# A helical minibinder against the lipoprotein OsmE

The starting design is a 73-residue minibinder with two helices, modelled against osmotically-inducible lipoprotein OsmE from *Pseudomonas*.

Target sequence: MTQQLLAATGLLACLAGCAGMNETYRTFADQPLVAQVHKGMSQQEVQSIAGAPLATQARSADQGTCNDYQLSKAGRQQAYHVSFDVAGRVDHTGFTSCSERESEERARASTGYGGMGGGGY

Starting design: LEELRKLIKFYIRFLEFLHDRLTDLQQKLEYTRGSAEEGKVRSQITGTKISIIIASYQYRAVIREYIREANNQ

Co-folded model of the target and the binder:
């Protein structure tokens, strides 16, 4: 108990001013969705681990789908997404909604070399 | 021993998360260059790199303790 409290307290103090995302991860790290879902998993495997998502939407910047989830622990609520590639395999997870992830993917794609080489933009 | 095994699993996943976040932020830096967000993204990159260093140190300490307790029987 004492050793675990000191380690947790020391880490929290070290990160409290710099990284709210690390604290979010530690809060929800024991949730099956966070602990067990890996890149490469099928939609069926994710369903077995996490159950039905709140919503599923098509990805527009990349092909595939994205599932929205909401994590709850100790009165805290946190958006979480699991995105799948065209083959139906997990290619990204994170503590944001699918809409936020889509906005980031669209912004990244508009600055990439793919369809924008030499064009009028 | 079981608590240490759980901590090992936690740090493996946490380091994976931090590296994925760093990769995402480094990509974000490229499309936010010259924008108002660039400074914030650079700070998030630095914070994530520091978190990786700290978490790596803590992971090694947990591994050493696990091995020590496993060797005690």
């Amino acid at each position: 108990m004492t050793q675990q409290l000191l380690a947790a307290t020391g880490l929290l103090a070290c990160l409290a001013g710099c990284a709210g995302m690390n604290e979010t991860y530690r809060t929800f790290a024991d949730q099956p969705l966070v602990a067990q879902v890996h890149k490469g998993m099928s939609q069926q495997e994710v369903q077995s681990i996490a159950g039905a998502p709140l919503a599923t939407q098509a990805r527009s910047a990349d092909q595939g789908t994205c599932n929205d989830y909401q994590l709850s622990k100790a009165g805290r609520q946190q958006a979480y997404h699991v995105s799948f590639d065209v083959a139906g395999r997990v290619d990204h997870t994170g503590f944001t909604s699918c809409s936020e992830r889509e906005s980031e993917e669209r912004a990244r794609a508009s600055t990439g070399y793919g369809g924008m080489g030499g064009g009028g933009y | 021993l079981e608590e240490l095994r759980k901590l090992i699993k936690f740090y493996i996943r946490f380091l994976e998360f931090l590296h994925d976040r760093l990769t995402d932020l480094q990509q974000k830096l490229e499309y936010t260059r010259g924008s108002a967000e660039e400074g914030k993204v650079r700070s998030q990159i630095t914070g994530t790199k520091i978190s990786i260093i700290i978490a790596s140190y803590q992971y090694r300490a947990v591994i050493r303790e696990y091995i020590r307790e496993a060797n005690n029987q």

Helix 1 makes most of the contacts. Its F10, F14 and F17 gather around Y25 on a target helix, while R13, D20 and D24 form polar links and Y31 meets a second target helix. From helix 2, S51 hydrogen-bonds to target N22.

All structures and binding changes here are computed predictions, not experimental observations. Each design is compared with the reference, the best design up to that point.

## The central face of helix 1

The first design carries F14→I + F17→M + S51→I. Both phenylalanines lie against target Y25, with F14 also meeting N22 and F17 meeting M21 and F95; S51 bonds to N22. Predicted affinity falls sharply, and the binder cannot be placed reliably. Losing both rings and a hydrogen bond together may leave too little to anchor it.

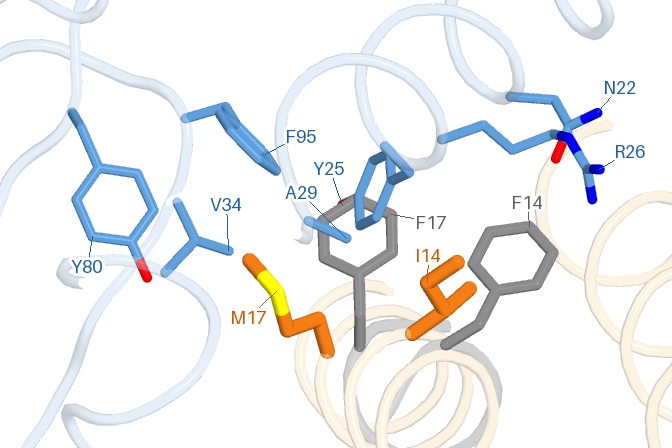
F17→M and F14→I near target N22, Y25 and F95, with old side chains gray, new ones orange and target residues blue. In every panel, a dashed line is a polar contact in that particular model; the discussion ignores those that don't recur across predictions.

F10→I + F14→L + D20→R + D24→A alters F10, which covers target Y25, R26 and A29, its neighbour F14, and the acids paired with target K39 and R101. This design is expected to be a much weaker binder, and its position is uncertain. Removing both salt bridges and putting a positive charge near K39 could account for this, as could the smaller hydrophobic side chains.

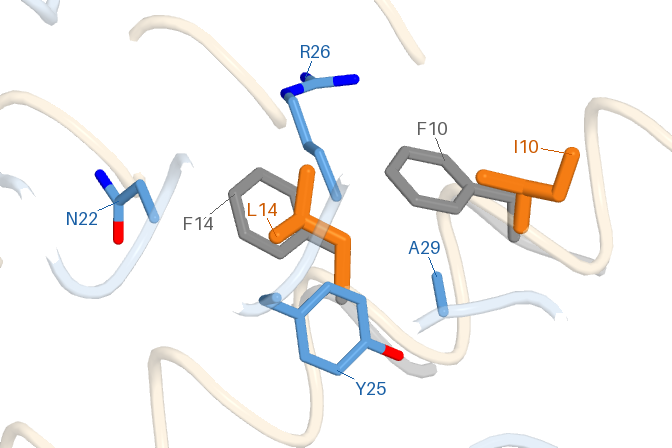
F10→I and F14→L, overlaid on the earlier pose, beside target N22, Y25, R26 and A29.

In E3→A + R13→Y + F17→Y, E3 has no lasting contact, R13 hydrogen-bonds to target H38 and the backbone of V34, A35 and V37, and F17 sits among target M21, Y25 and F95. Predicted affinity drops steeply, with no dependable binding mode. Tyrosine cannot reproduce arginine's spread of hydrogen-bond donors, though the change at 17 may also contribute.

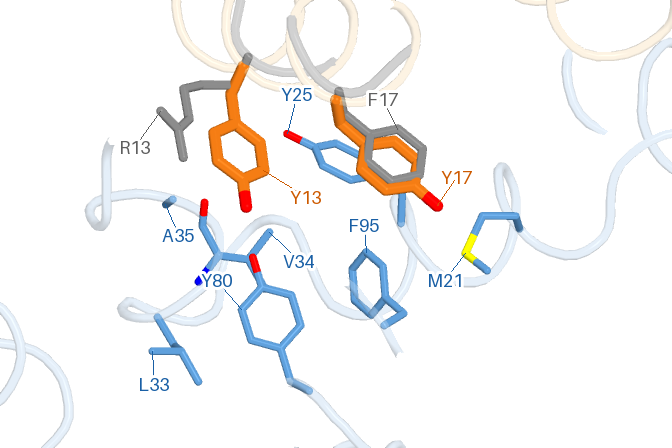
R13→Y and F17→Y, overlaid on the earlier pose, near target Y25, V34, A35 and F95.

## The target helix from M21 to R26

The next design is L7→E + F14→L + Q58→E + A70→I. F14 rests against target N22 and Y25, Q58 grazes target R26, and the other two make no steady contact. Predicted affinity rises, and this becomes the reference. L14 retains Y25, and E58 forms a salt bridge with R26, a plausible source of the gain. As the binder shifts, F10, R13 and F17 add contacts around target Y25 and V34, while the R13–A35 and S51–N22 hydrogen bonds disappear.

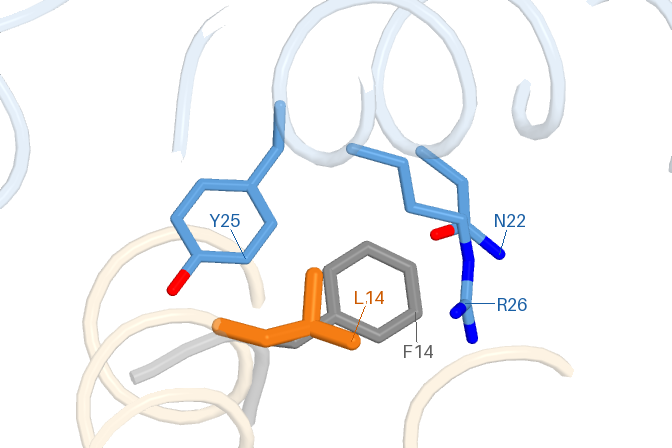
F14→L beside target N22, Y25 and R26.

R21→Y + S51→D replaces an arginine lying against target M21 and a serine that now only brushes target C18. The result is expected to be a stronger binder and is carried forward. Y21 stays on M21, D51 and binder L18 both meet target N22, and the contacts just added by F10, R13 and F17 fade. An aromatic ring probably suits methionine better than a charged side chain does, but neither mutation is isolated.

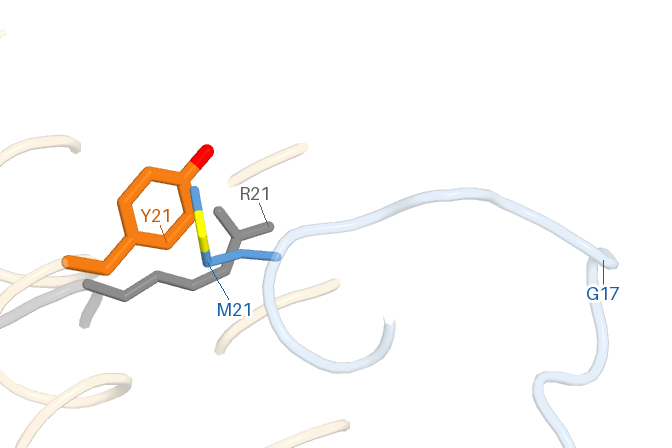
R21→Y near target G17 and M21.

## Around target Y25 and F95

F10→Y + F17→Y adds a hydroxyl to the ring facing target Y25, R26 and A29 and to the one facing M21, Y25 and F95. A large fall in predicted affinity follows. Y10 loses target R26, Y17 additionally reaches target G94, and L18 leaves N22. The hydroxyls gain no hydrogen bond to the target, so they may be costly to bury or may displace the helix.

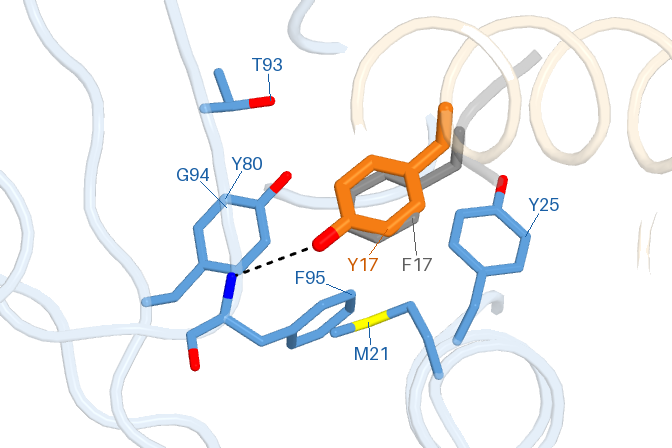
F17→Y among target M21, Y25, G94 and F95.

With F17→Y + Q27→M + R68→Q, the same ring at 17 changes alongside Q27, which skims target R108, and R68, which has no steady partner. Predicted affinity falls. M27 settles against R108, but Y17 loses target M21 while keeping Y25 and F95. A poorer fit for tyrosine in this largely nonpolar site would explain both this design and the previous one.

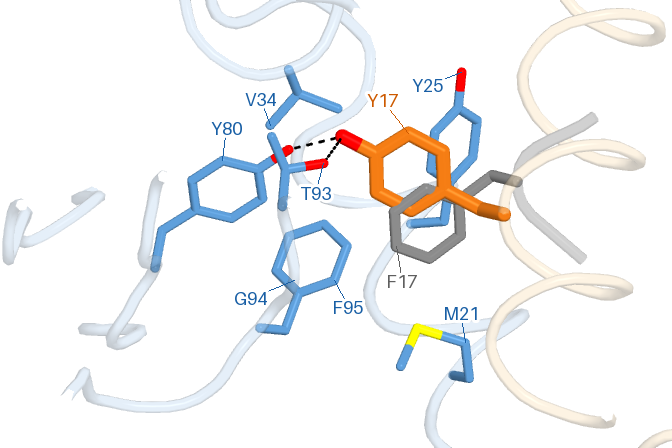
F17→Y near target M21, Y25 and F95.

L14→F + D51→S restores the starting residues at positions touching target Y25 and N22, respectively. This design is expected to be a weaker binder. F14 reaches target R26 as well as Y25 and S51 hydrogen-bonds to N22, but L18 loses N22. The larger ring may disturb neighbouring packing, or aspartate may be preferable at 51; extra contacts evidently need not mean a better fit.

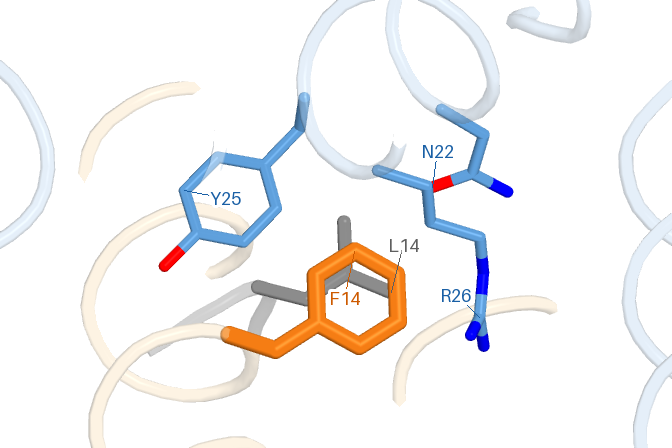
L14→F against target Y25 and R26, with N22 nearby.

## The polar flank and the far end of helix 1

R13→K + Y31→F changes the arginine bonded to target H38 and the tyrosine resting on target A107, R108 and T111. Predicted affinity is essentially unchanged, and the reference stays. K13 lies against target A35 without the H38 bond, while F31 keeps its partners and adds E104. Preserving the charge and the ring may be enough, although opposing effects could cancel.

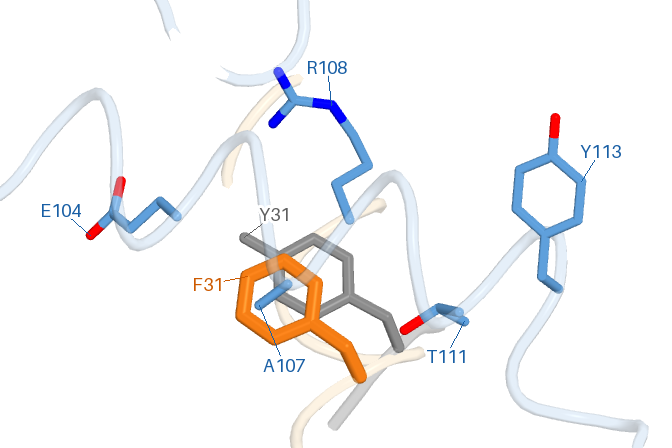
Y31→F beside target E104, A107, R108 and T111.

F17→Y + D20→L + Y31→F combines those two ring changes with replacement of the aspartate paired with target K39. Predicted affinity falls a long way. Both rings keep their partners, whereas L20 finds none. The missing salt bridge is a likely cause, perhaps compounded by tyrosine at 17.

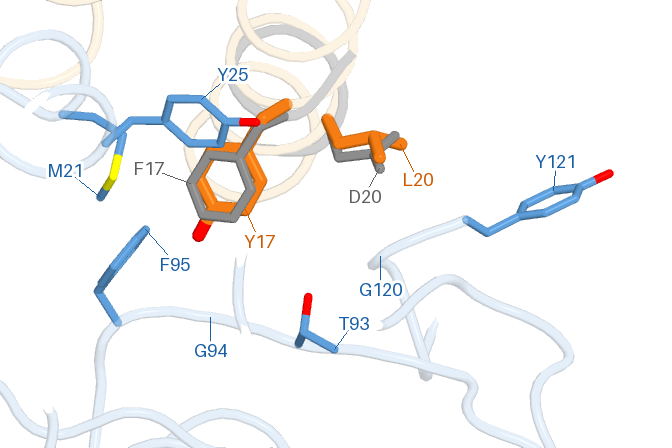
F17→Y and D20→L near target M21, Y25, T93 and F95.

## The M21 patch and the periphery

In Y21→F + D51→A + E69→P, the original residues touch target M21, N22 and, faintly, M1. The design is expected to be a much weaker binder. F21 keeps M21, but A51 only grazes target C18 and P69 has no steady contact. The binder shifts, regaining contacts around target Y25 and V34 but breaking the salt bridge from its K28 to target E104. Lost polar contacts may be responsible, and proline could also disrupt the end of helix 2.

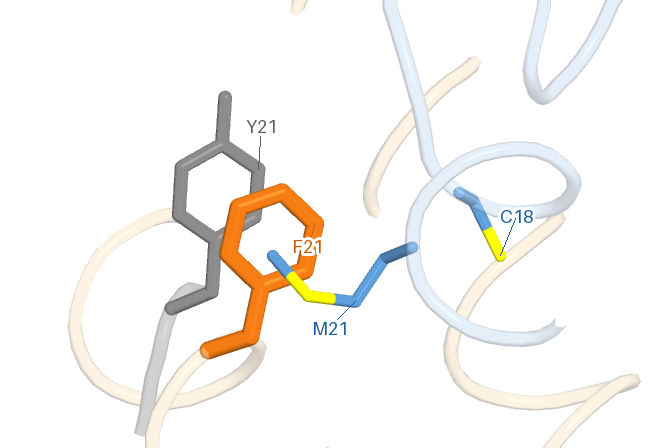
Y21→F near target C18 and M21.

L1→P + K9→R + K40→F concerns residues with no steady target contact, at the binder's N-terminus, in helix 1 and in helix 2. Predicted affinity rises, making this the new reference. The binder shifts, yet none of the replacements holds a lasting contact, so the contacts do not explain the gain.

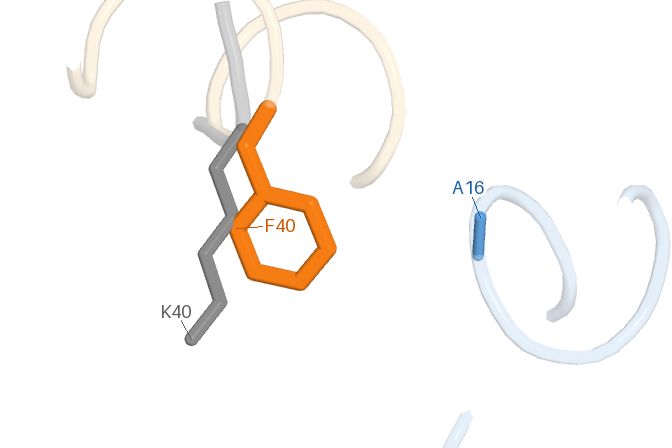
K40→F with target A16 nearby.

L14→F + Y21→L + K49→I + D51→S alters the residues facing target Y25, M21 and N22, together with K49, which has no steady partner. Here predicted affinity declines sharply. F14 spreads over target N22, Y25 and R26, and S51 bonds to N22, but L21 scarcely reaches M21. L18 loses N22, and binder Q27 loses a hydrogen bond to target R108. Poorer coverage of M21 probably adds to the cost seen earlier for the pair at 14 and 51.

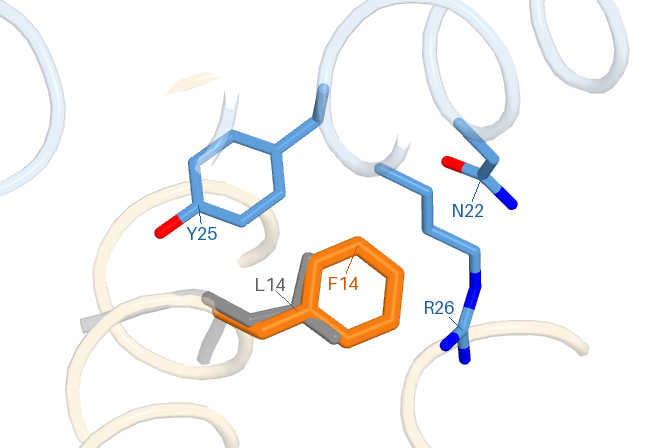
L14→F beside target N22, Y25 and R26.

## Charged contacts and helix 2

Y11→D + R13→A + F17→Y + D24→Q spans much of helix 1. Y11 brushes target R26, R13 bonds to H38 and nearby backbone, F17 meets Y25, T93 and F95, and D24 engages H92 and R101. Predicted affinity falls heavily, and no reliable placement emerges. Alanine cannot supply R13's hydrogen bonds and glutamine cannot form D24's salt bridge, so several losses probably combine.

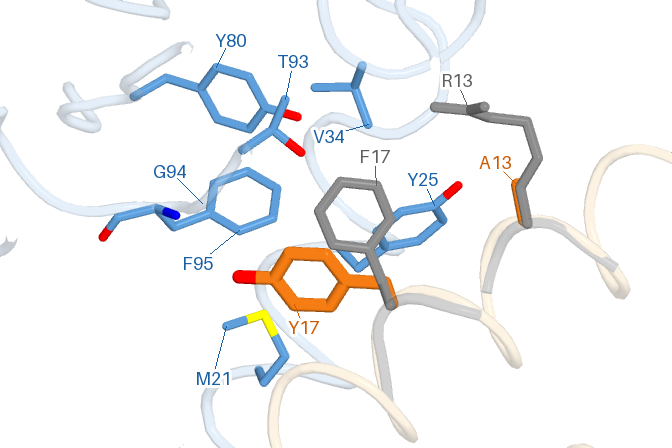
F17→Y and R13→A, overlaid on the earlier pose, near target Y25, V34 and F95.

I54→L + A61→E + V62→A changes helix 2 residues that have no steady contact with the target. Predicted affinity holds about level, and the reference is retained. The replacements make no lasting contact either, suggesting that these positions allow some variation.

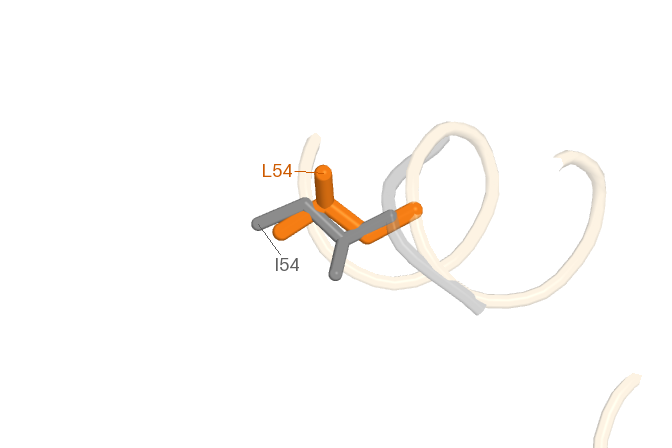
I54→L, with no target residue close enough to be drawn.

D20→R + S43→G + E58→A replaces the acids paired with target K39 and R26, plus a serine without a steady partner. This is expected to be a far weaker binder. Both salt bridges vanish, with R20 merely grazing target T93 and A58 making no lasting contact. Lost charge pairing is the simplest explanation, though glycine may also loosen helix 2.

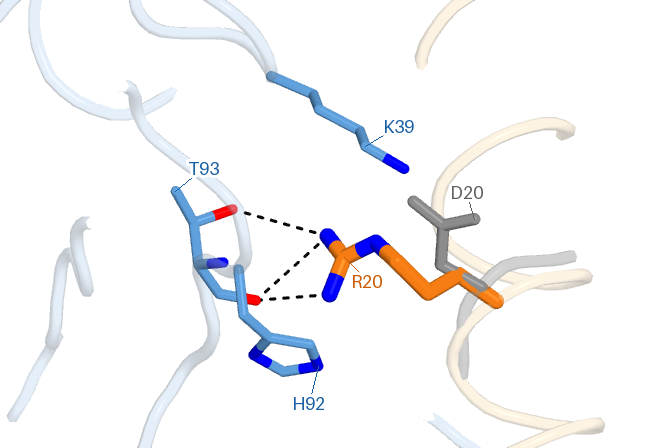
D20→R near target K39, H92 and T93.

R13→Y + L14→W + S43→Y puts large rings in place of the arginine bonded to target H38 and nearby backbone, the leucine on target Y25, and the unengaged serine. Predicted affinity drops greatly, and the binder's placement becomes uncertain. Tyrosine again removes the donors and charge at 13, and tryptophan may be too bulky at 14.

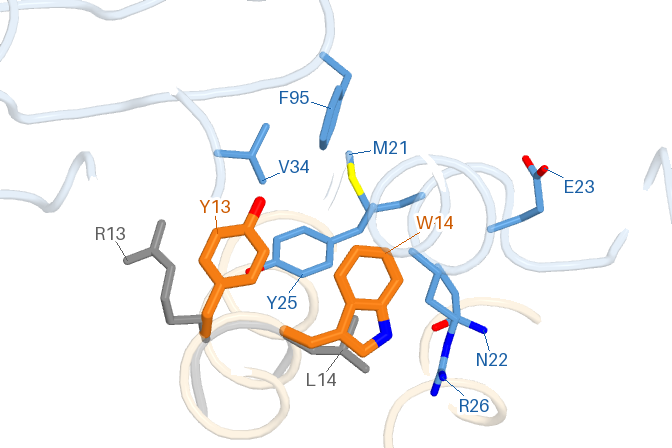
R13→Y and L14→W, overlaid on the earlier pose, near target N22, Y25, R26 and V34.

## What the target wants from a binder

The best design carries L1→P + L7→E + K9→R + F14→L + R21→Y + K40→F + S51→D + Q58→E + A70→I. Its interface is modelled with confidence, and it is expected to be a much stronger binder than the start.

Final design: PEELRKEIRFYIRLLEFLHDYLTDLQQKLEYTRGSAEEGFVRSQITGTKIDIIIASYEYRAVIREYIREINNQ

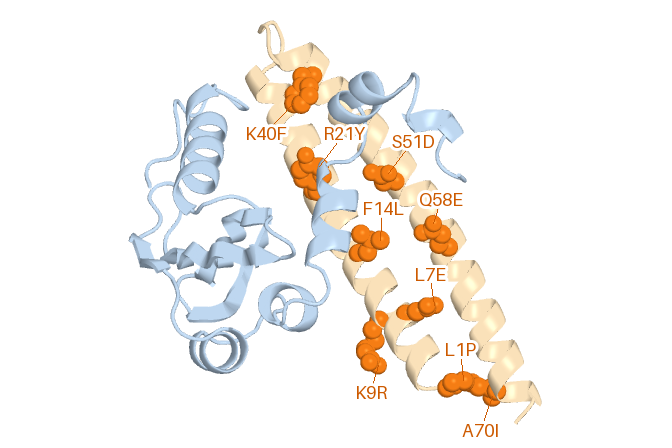
The final complex, with the target pale blue, the binder pale orange and side chains that differ from the start as orange spheres.

Because the mutations come in groups, individual preferences remain inferences. The predictions favor a hydrophobic face on helix 1, with F10, L14 and F17 around target Y25, F17 also reaching F95, and L18 and Y21 covering target M21. A ring at binder position 31, either tyrosine or phenylalanine, suits target A107, R108 and T111.

Around this face they favor complementary charges, with binder D20, D24 and E58 opposite target K39, R101 and R26, and binder K28 opposite E104. Position 13 appears to need a long, positive side chain near target V34 to H38, with lysine a possible substitute for arginine. Polar contacts from D51 to target N22 and from Q27 to target R108 complete the interface.

The changes to avoid, on these predictions, are tyrosine at 17, tyrosine or alanine at 13, a return to phenylalanine at 14 together with serine at 51, and loss of the acids that meet the target's basic residues.